# Minibinder design review: the strand face of a DUF503 protein

A histidine on a strand marks one side of this site on the target, a DUF503 domain-containing protein. The first helix of the 83-residue starting binder gathers around its ring. Beside it runs a strand surface rich in small and aliphatic residues, covered by binder helices 2 and 6, and beyond that an arginine-bearing target helix faces binder helix 5.

Target sequence: MFVGTITFDLLLGDVRSLKQKRGVVRPVVAEIRRHFDVAVAEVGHTDLYRRAEIGVAVIAADSGRCAEVLDVVERHVAERPEIELLSTRRRFHSDEDDPQPSGVITPDRTGAGERERGDTHG

Starting binder: GPRPLTERELATLERVRRDEGLPFFLLIVHALFRQGRISRERMVSLMARAAREAGHEDLAEQFERDDFDPDEFFESGEFDNYN

Structure prediction before any mutation:
């Protein structure tokens, strides 16, 4: 299981109240959720009416797919005229087969550890 | 149907909670539910436990209500108050 996250730090021009902020941010969150296979919510700056922090998480079979989805979401956010994207932060989390100190216990059906399985390296 | 999370998957969730905090943990648990990987009961259990461990008993009780709507919750922005 691979998890990719991105945080969008947004500036909201011409917003003068938390009610107005909600009218700008909620459609952005809903559109991301509708168009992309991701989890999304406002995750910060809720006490500021000219700032918003939107968090996005994607779960995929590999890191490349996580990155592709996050790239498309980031482009979508960056292109929206009603918000200004100030910064992003990405993190990646993996349960990969080996990073643990004890990744040794994988029972195999063959008992062979060679790379006969048709895996490719370039 | 839904399946139990593996030890490696649980370790990944714990790492996310440590590194990114409660909001992203809740997002990822919700994503697992939307993908059909865990049941609603499991999602609520994971979310409520994490909220309690972070000291947010009122949030955990909200998650455990029969009428809890996760999509509405994440759309509302309410969980930002629990960073």
């Amino acid at each position: 299981m691979f998890v990719g996250t991105i945080t969008f730090d947004l500036l909201l021009g011409d917003v003068r109240s938390l009610k107005q902020k909600r009218g700008v941010v909620r459609p952005v969150v809903a559109e991301i959720r509708r168009h992309f296979d991701v989890a999304v919510a406002e995750v910060g700056h809720t006490d500021l009416y000219r700032r918003a922090e939107i968090g996005v998480a994607v779960i995929a079979a590999d890191s490349g797919r996580c990155a592709e989805v996050l790239d498309v979401v980031e482009r979508h956010v960056a292109e929206r005229p009603e918000i200004e994207l100030l910064s992003t932060r990405r993190r990646f989390h993996s349960d990969e087969d080996d990073p643990q100190p004890s990744g040794v216990i994988t029972p195999d059906r063959t008992g062979a550890g060679e790379r006969e399985r048709g895996d490719t390296h370039g | 149907g839904p399946r139990p999370l593996t030890e490696r998957e649980l370790a990944t969730l714990e790492r996310v909670r440590r590194d990114e905090g409660l909001p992203f943990f809740l997002l990822i648990v919700h994503a697992l539910f939307r993908q059909g990987r865990i049941s609603r009961e499991r999602m609520v259990s994971l979310m409520a436990r994490a909220a309690r461990e972070a000291g947010h008993e009122d949030l955990a009780e909200q998650f455990e209500r029969d009428d809890f709507d996760p999509d509405e919750f994440f759309e509302s922005g309410e969980f930002d108050n629990y960073n």

All structures here are computer models, and every outcome is predicted by scoring them rather than measured. Each candidate makes one swap in the incumbent, the best design up to that point, and is compared with it.

## Binder helices 2 and 6 on the strands

F79L, in binder helix 6, ranks better than the starting design. Phe79 rests against target Ala41 and Val43, whereas leucine only brushes those residues and Glu42. Elsewhere, binder Glu72 gains a salt bridge to target Arg26, and binder Arg34 and Asp71 engage target Arg33. The smaller side chain may let the binder settle toward the target helix. Leu79 is carried forward.

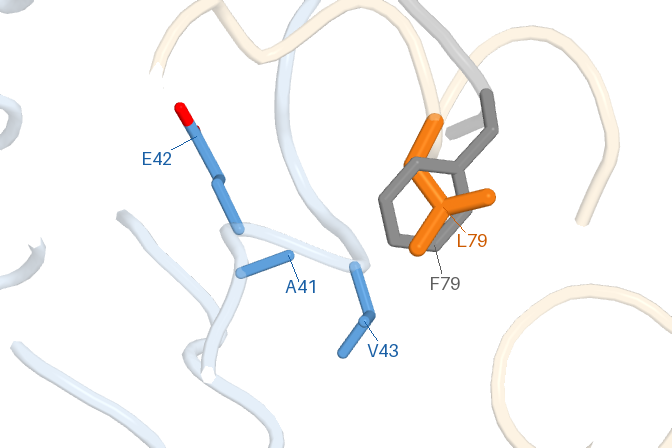
F79L beside target Ala41, Glu42 and Val43, with the old side chain in gray, the new one in orange and target residues in blue. Throughout, dashed lines are the polar contacts of just the one model drawn; only those that persist from model to model count as bonds in the text.

L32V, in helix 2, gives a predicted loss. Both leucine and valine lie against target Ile59, so the contacts do not explain the difference. Valine's shorter reach or its lower preference for helices could contribute. Leu32 stays.

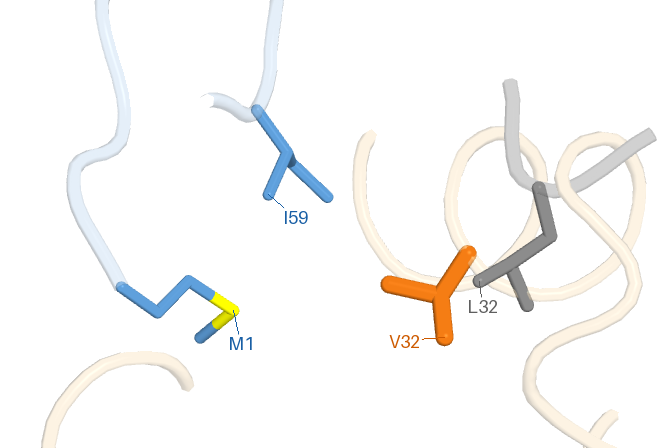
L32V with target Met1 and Ile59.

L79E ranks far worse. Leucine's light contact with the target strand from Ala41 to Val43 dwindles to a graze of Ala41, and binder Arg34 loses its hydrogen bonds to the backbone of target Arg33 and Val38. A carboxylate probably suits this nonpolar patch poorly, since it would give up water without gaining a partner and would sit near the acidic target Glu42.

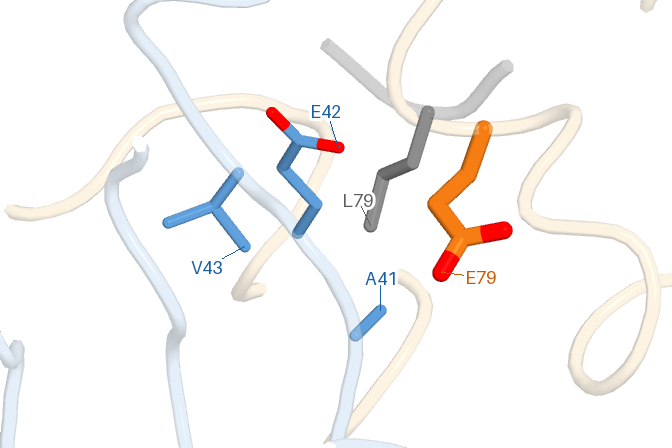
L79E next to target Ala41, Glu42 and Val43.

With L27Q, in helix 2, the candidate is a much poorer predicted binder. Leu27 covers target Ala39, Val40, Ala41 and Gly55. Glutamine makes only faint contact in this area, the pose shifts, and binder Ile28 leaves target Val3. Alanines and glycine make a low surface that a nonpolar side chain can cover closely, and a polar amide appears to be a poor substitute.

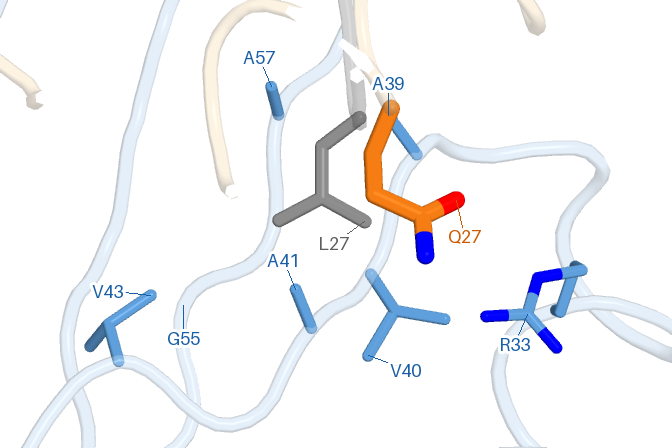
L27Q among target Arg33, Ala39, Val40, Ala41 and Gly55.

## Around target Val3, Thr5 and His93

E20T, in helix 1, underperforms in silico. Glu20 hydrogen-bonds to target Thr5 and His93 while lying along Arg91. Threonine keeps only a glancing contact with Arg91, apparently too short to reach the other partners. Neighboring binder Asp19 picks up a hydrogen bond to target His93, but that does not make up the difference, and Glu20 stays.

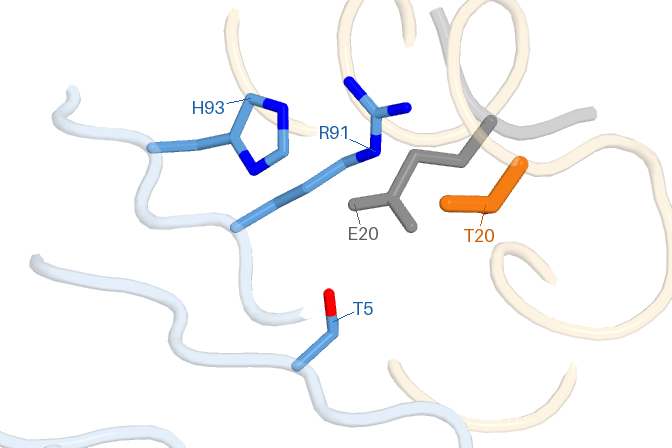
E20T facing target Thr5, Arg91 and His93.

I28R, in helix 2, brings a large predicted loss. Ile28 sits against target Val3, but the arginine variant cannot be placed reliably on the target, so its contacts are unknown. A long, charged side chain is plausibly hard to accommodate against this nonpolar surface.

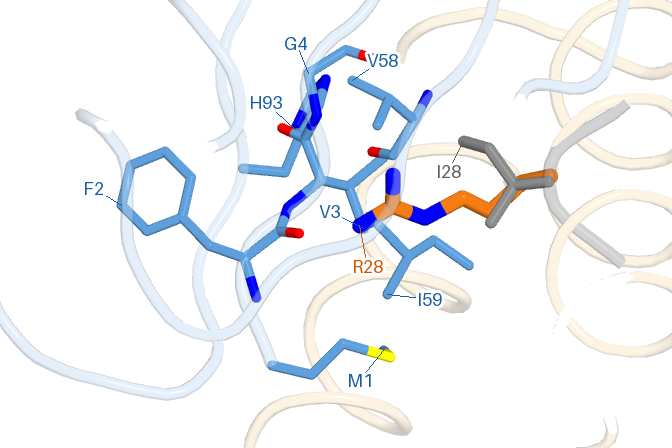
I28R laid onto the earlier design's pose, near target Met1, Val3, Ile59 and His93.

T12I, in helix 1, leaves the ranking about where it was. Thr12 touches target Met1 and His93; isoleucine keeps Met1 and trades His93 for the loop residues Ser94 and Asp95. Extra nonpolar surface seems to offer little beside this polar loop, and the incumbent keeps threonine.

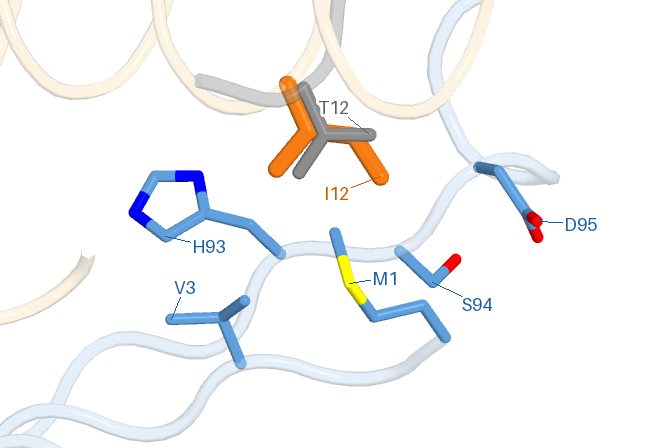
T12I with target Met1, His93, Ser94 and Asp95.

F24L, in helix 2, is inferior by the score. The Phe24 ring spans target Thr5, Val43 and Gly55, while leucine meets Thr7 instead. Farther away, the salt bridge from binder Glu72 to target Arg26 disappears, as does the hydrogen bond from binder Arg34 to the backbone of target Arg33. The cost may lie in this wider rearrangement as much as in the missing ring.

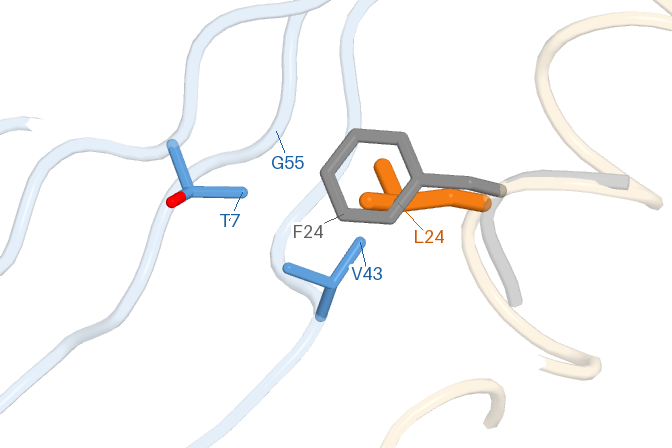
F24L with the old binder laid onto the new pose, showing target Thr7, Val43 and Gly55.

I28K ranks far worse than the incumbent. Lysine keeps isoleucine's contact with target Val3 and adds a hydrogen bond to Thr5, but binder Glu20 loses its own bond to that threonine, and binder Phe24 leaves target Gly55. Together with I28R, this suggests that a long, positive side chain does not belong here, even when it finds a polar partner.

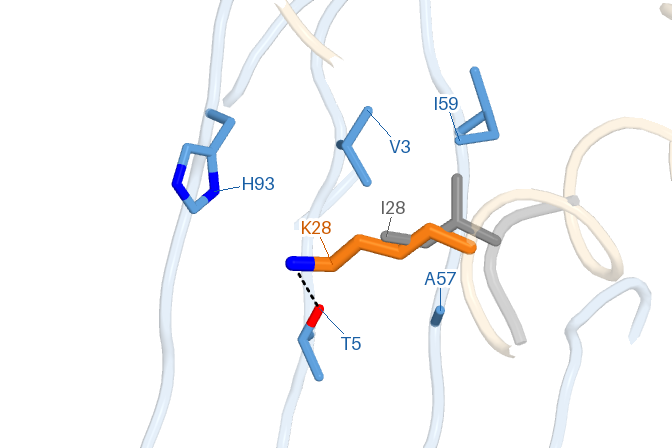
I28K among target Val3, Thr5, Ala57, Ile59 and His93.

## Around target Val43

N83D, at the binder's C-terminus, is essentially neutral by the score. Asn83 hydrogen-bonds to the backbone of target Val43, whereas aspartate has no lasting contact with the target. A bond from a presumably mobile chain end may be worth little. The swap is not kept.

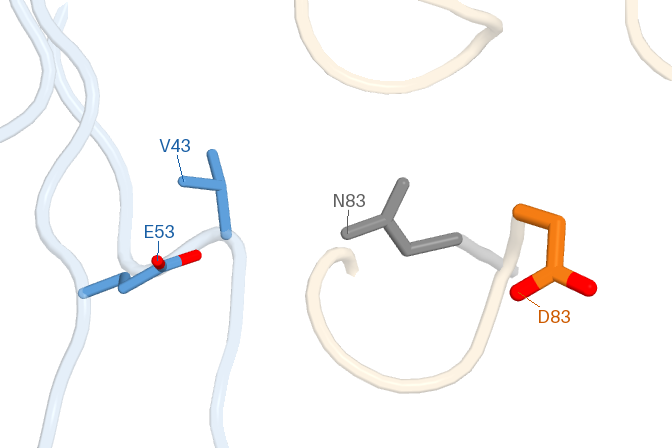
N83D near target Val43 and Glu53.

F24N ranks about level with the incumbent. Asparagine gives up the ring's contacts with target Thr5, Val43 and Gly55 and finds no stable replacement. Meanwhile, binder Glu20 gains a salt bridge to target Arg91, and binder Leu27 reaches target Val56 and Ala57. These may compensate, although the same salt bridge appears with F24L, and the contacts do not clearly explain why asparagine fares better than leucine. Phe24 remains.

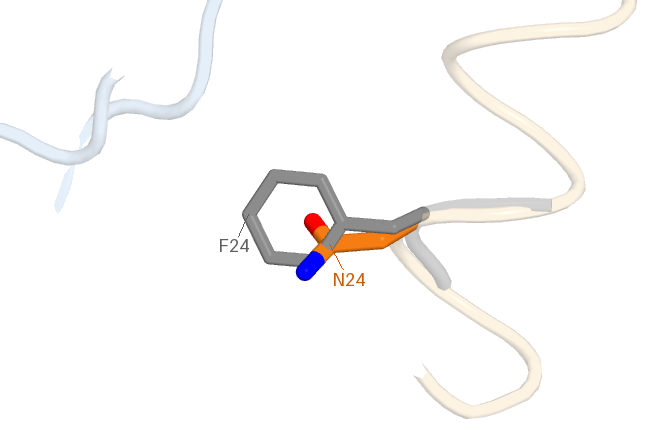
F24N with the old binder laid onto the new pose and no target residue close enough to be drawn.

D80A, in helix 6, yields a predicted gain. Asp80 hydrogen-bonds to the target loop at Gly44 and Thr46. Alanine sits against target Glu42, Val43 and Gly44, and its backbone forms a hydrogen bond with the backbone of Glu42. A small, uncharged side chain probably lets the main chains approach and avoids putting one acid near another. This candidate, with Leu79 and Ala80, becomes the incumbent.

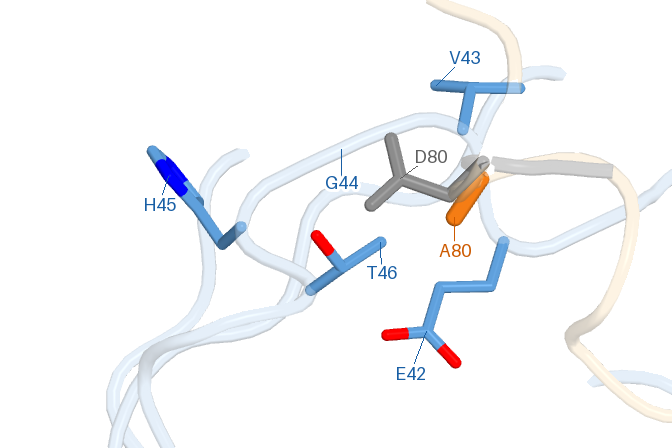
D80A along target Glu42, Val43, Gly44, His45 and Thr46.

A80W underperforms by a wide margin in silico. Tryptophan touches target Glu42, Val43 and Thr46, but the main-chain hydrogen bond is gone, and binder Glu75 no longer rests on target Arg26. The bulky ring likely holds the chains apart. Of the residues tried at position 80, only alanine shows the backbone pairing with target Glu42, and it stays.

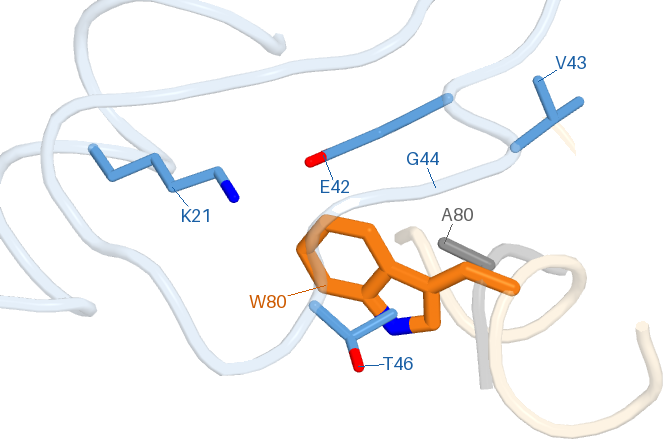
A80W with target Lys21, Glu42, Val43, Gly44 and Thr46.

## The target's N-terminal segment

E9M, in helix 1, makes no appreciable difference to the ranking. Glutamate and methionine both lean on target Met1, and with the swap binder Thr12 loses a hydrogen bond to the backbone of target Asp95. A more hydrophobic partner for Met1 appears to bring no net benefit, so Glu9 is retained.

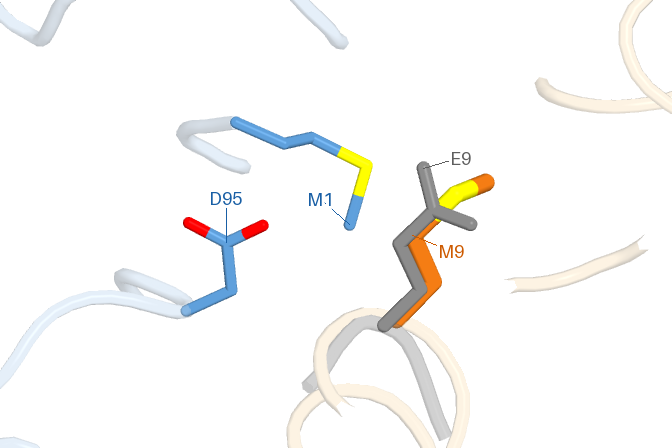
E9M beside target Met1 and Asp95.

I28A makes a better predicted binder. Where isoleucine presses on target Val3, alanine only skims Val3, Ala57 and Ile59. Helix 1 gains contact, however: binder Thr12, Val16 and Asp19 now meet target Ser94, Val3 and His93, respectively. Removing bulk may let that helix seat more closely, a reading consistent with the poor showing of arginine and lysine at position 28. Ala28 joins the incumbent.

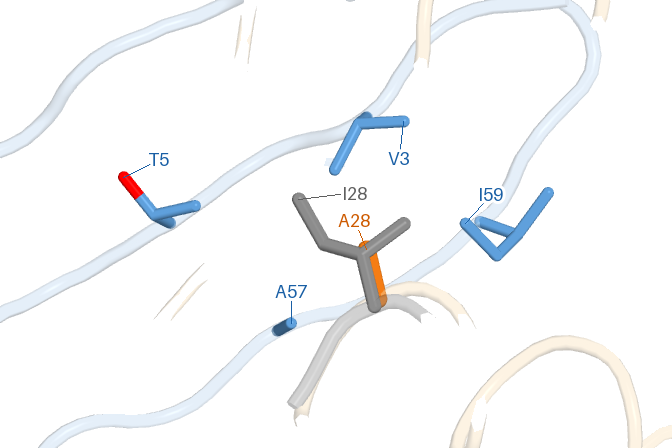
I28A opposite target Val3, Thr5, Ala57 and Ile59.

## The flanking arginines and the strands between

S76A, in helix 5, performs much like the incumbent in silico. Serine and alanine are both at the edge of contact with target Arg22 and Arg26, so the hydroxyl seems to contribute little to the interface. Ser76 stays.

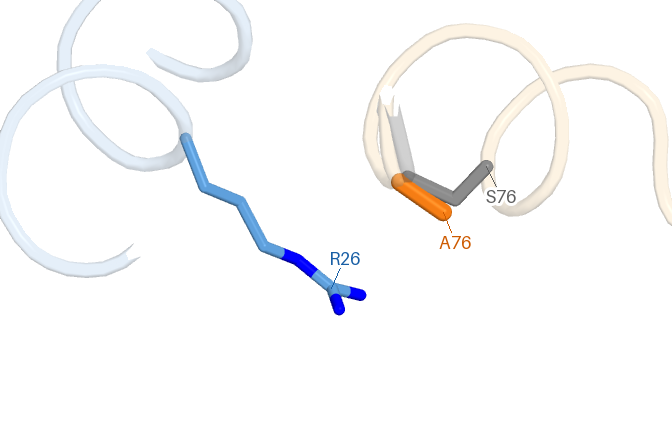
S76A near target Arg26.

For D19T, in helix 1, the prediction is again little change. Asp19 touches target His93 and makes a backbone hydrogen bond to target Arg91. Threonine lies against both residues without that bond, which may amount to an even exchange. It is not carried forward.

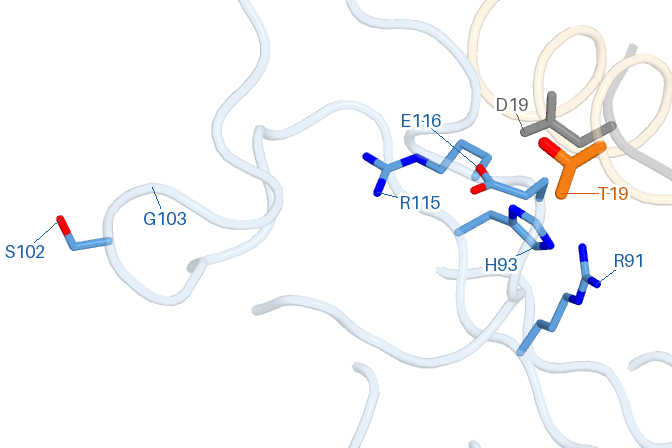
D19T with nearby target residues, including Arg91 and His93.

H30E, in helix 2, produces neither a clear predicted gain nor a loss. Glutamate keeps histidine's contact with target Ala39 and adds a salt bridge to target Arg33. However, binder Asp71 no longer lies against that arginine, while binder Arg34 brings its positive charge close to it and loses a bond to the backbone of target Phe36. These changes may cancel the benefit of the new bridge. His30 remains.

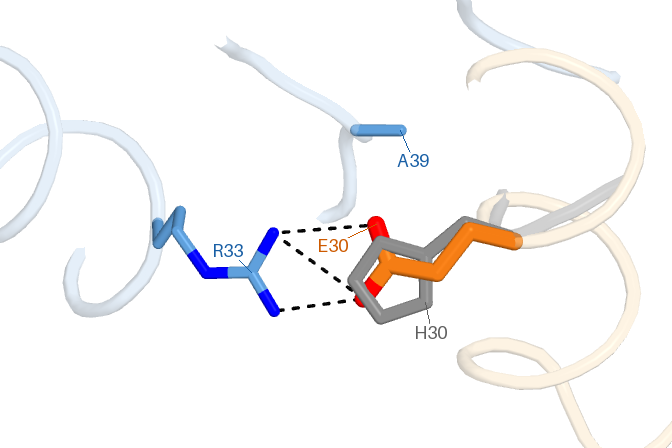
H30E facing target Arg33 and Ala39.

F24R is roughly tied with the incumbent by the score. Arginine keeps the contact with target Val43 and exchanges those with Thr5 and Gly55 for a hydrogen bond to Thr7. Its aliphatic stem and polar tip may together stand in for the ring. With asparagine also tolerated, position 24 does not appear to require an aromatic residue, but Phe24 is kept.

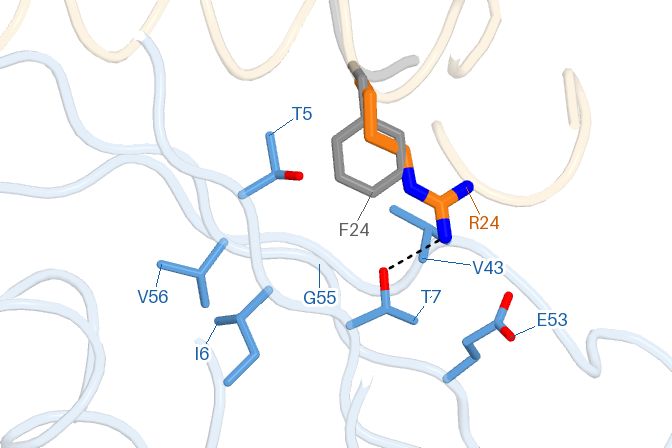
F24R among target Thr5, Thr7, Val43, Glu53 and Gly55.

## The interface as a whole

The best design overall carries I28A, F79L and D80A. It ranks far better than the start, and its interface is predicted with confidence.

Final binder: GPRPLTERELATLERVRRDEGLPFFLLAVHALFRQGRISRERMVSLMARAAREAGHEDLAEQFERDDFDPDEFFESGELANYN

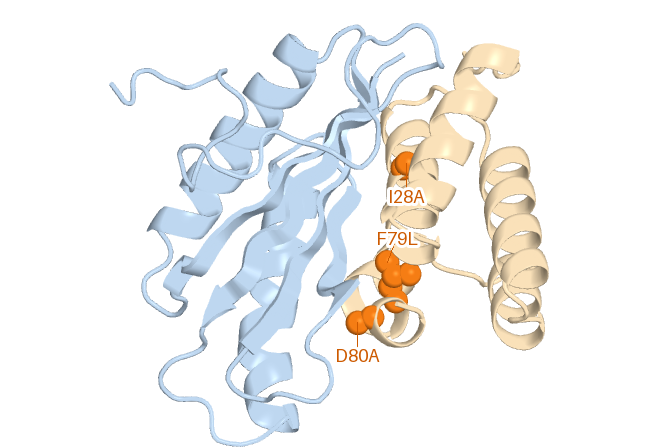
The whole final complex, with the target in pale blue, the binder in pale orange and the side chains that differ from the start as orange spheres.

The predictions favor a binder that lies close to the target's strands, with a nonpolar center and polar partners on either side. The clearest supports are binder Leu27, covering target Ala39, Val40 and Gly55, and binder Glu20, long enough to hydrogen-bond to target Thr5 and His93. Leucine is also preferred to valine at binder position 32, against target Ile59. On the helical flank, binder Asp71, Glu72 and Glu75 pair with the positive patch of target Arg26 and Arg33, although no swap tests those acids directly.

Each retained swap makes a side chain smaller. The models prefer alanine at binder position 28, leucine at 79, and alanine at 80, where the backbone can pair with target Glu42. Binder positions 9, 12, 19, 30, 76 and 83 each tolerate the one alternative tried, and position 24 accepts phenylalanine, asparagine or arginine but fares worse with leucine.

The choices to avoid, by these predictions, are a polar amide at 27, a long positive side chain at 28, an acid at 79, a bulky ring at 80 and a short replacement for Glu20. An added hydrogen bond or salt bridge is best judged by whether the surrounding contacts survive it.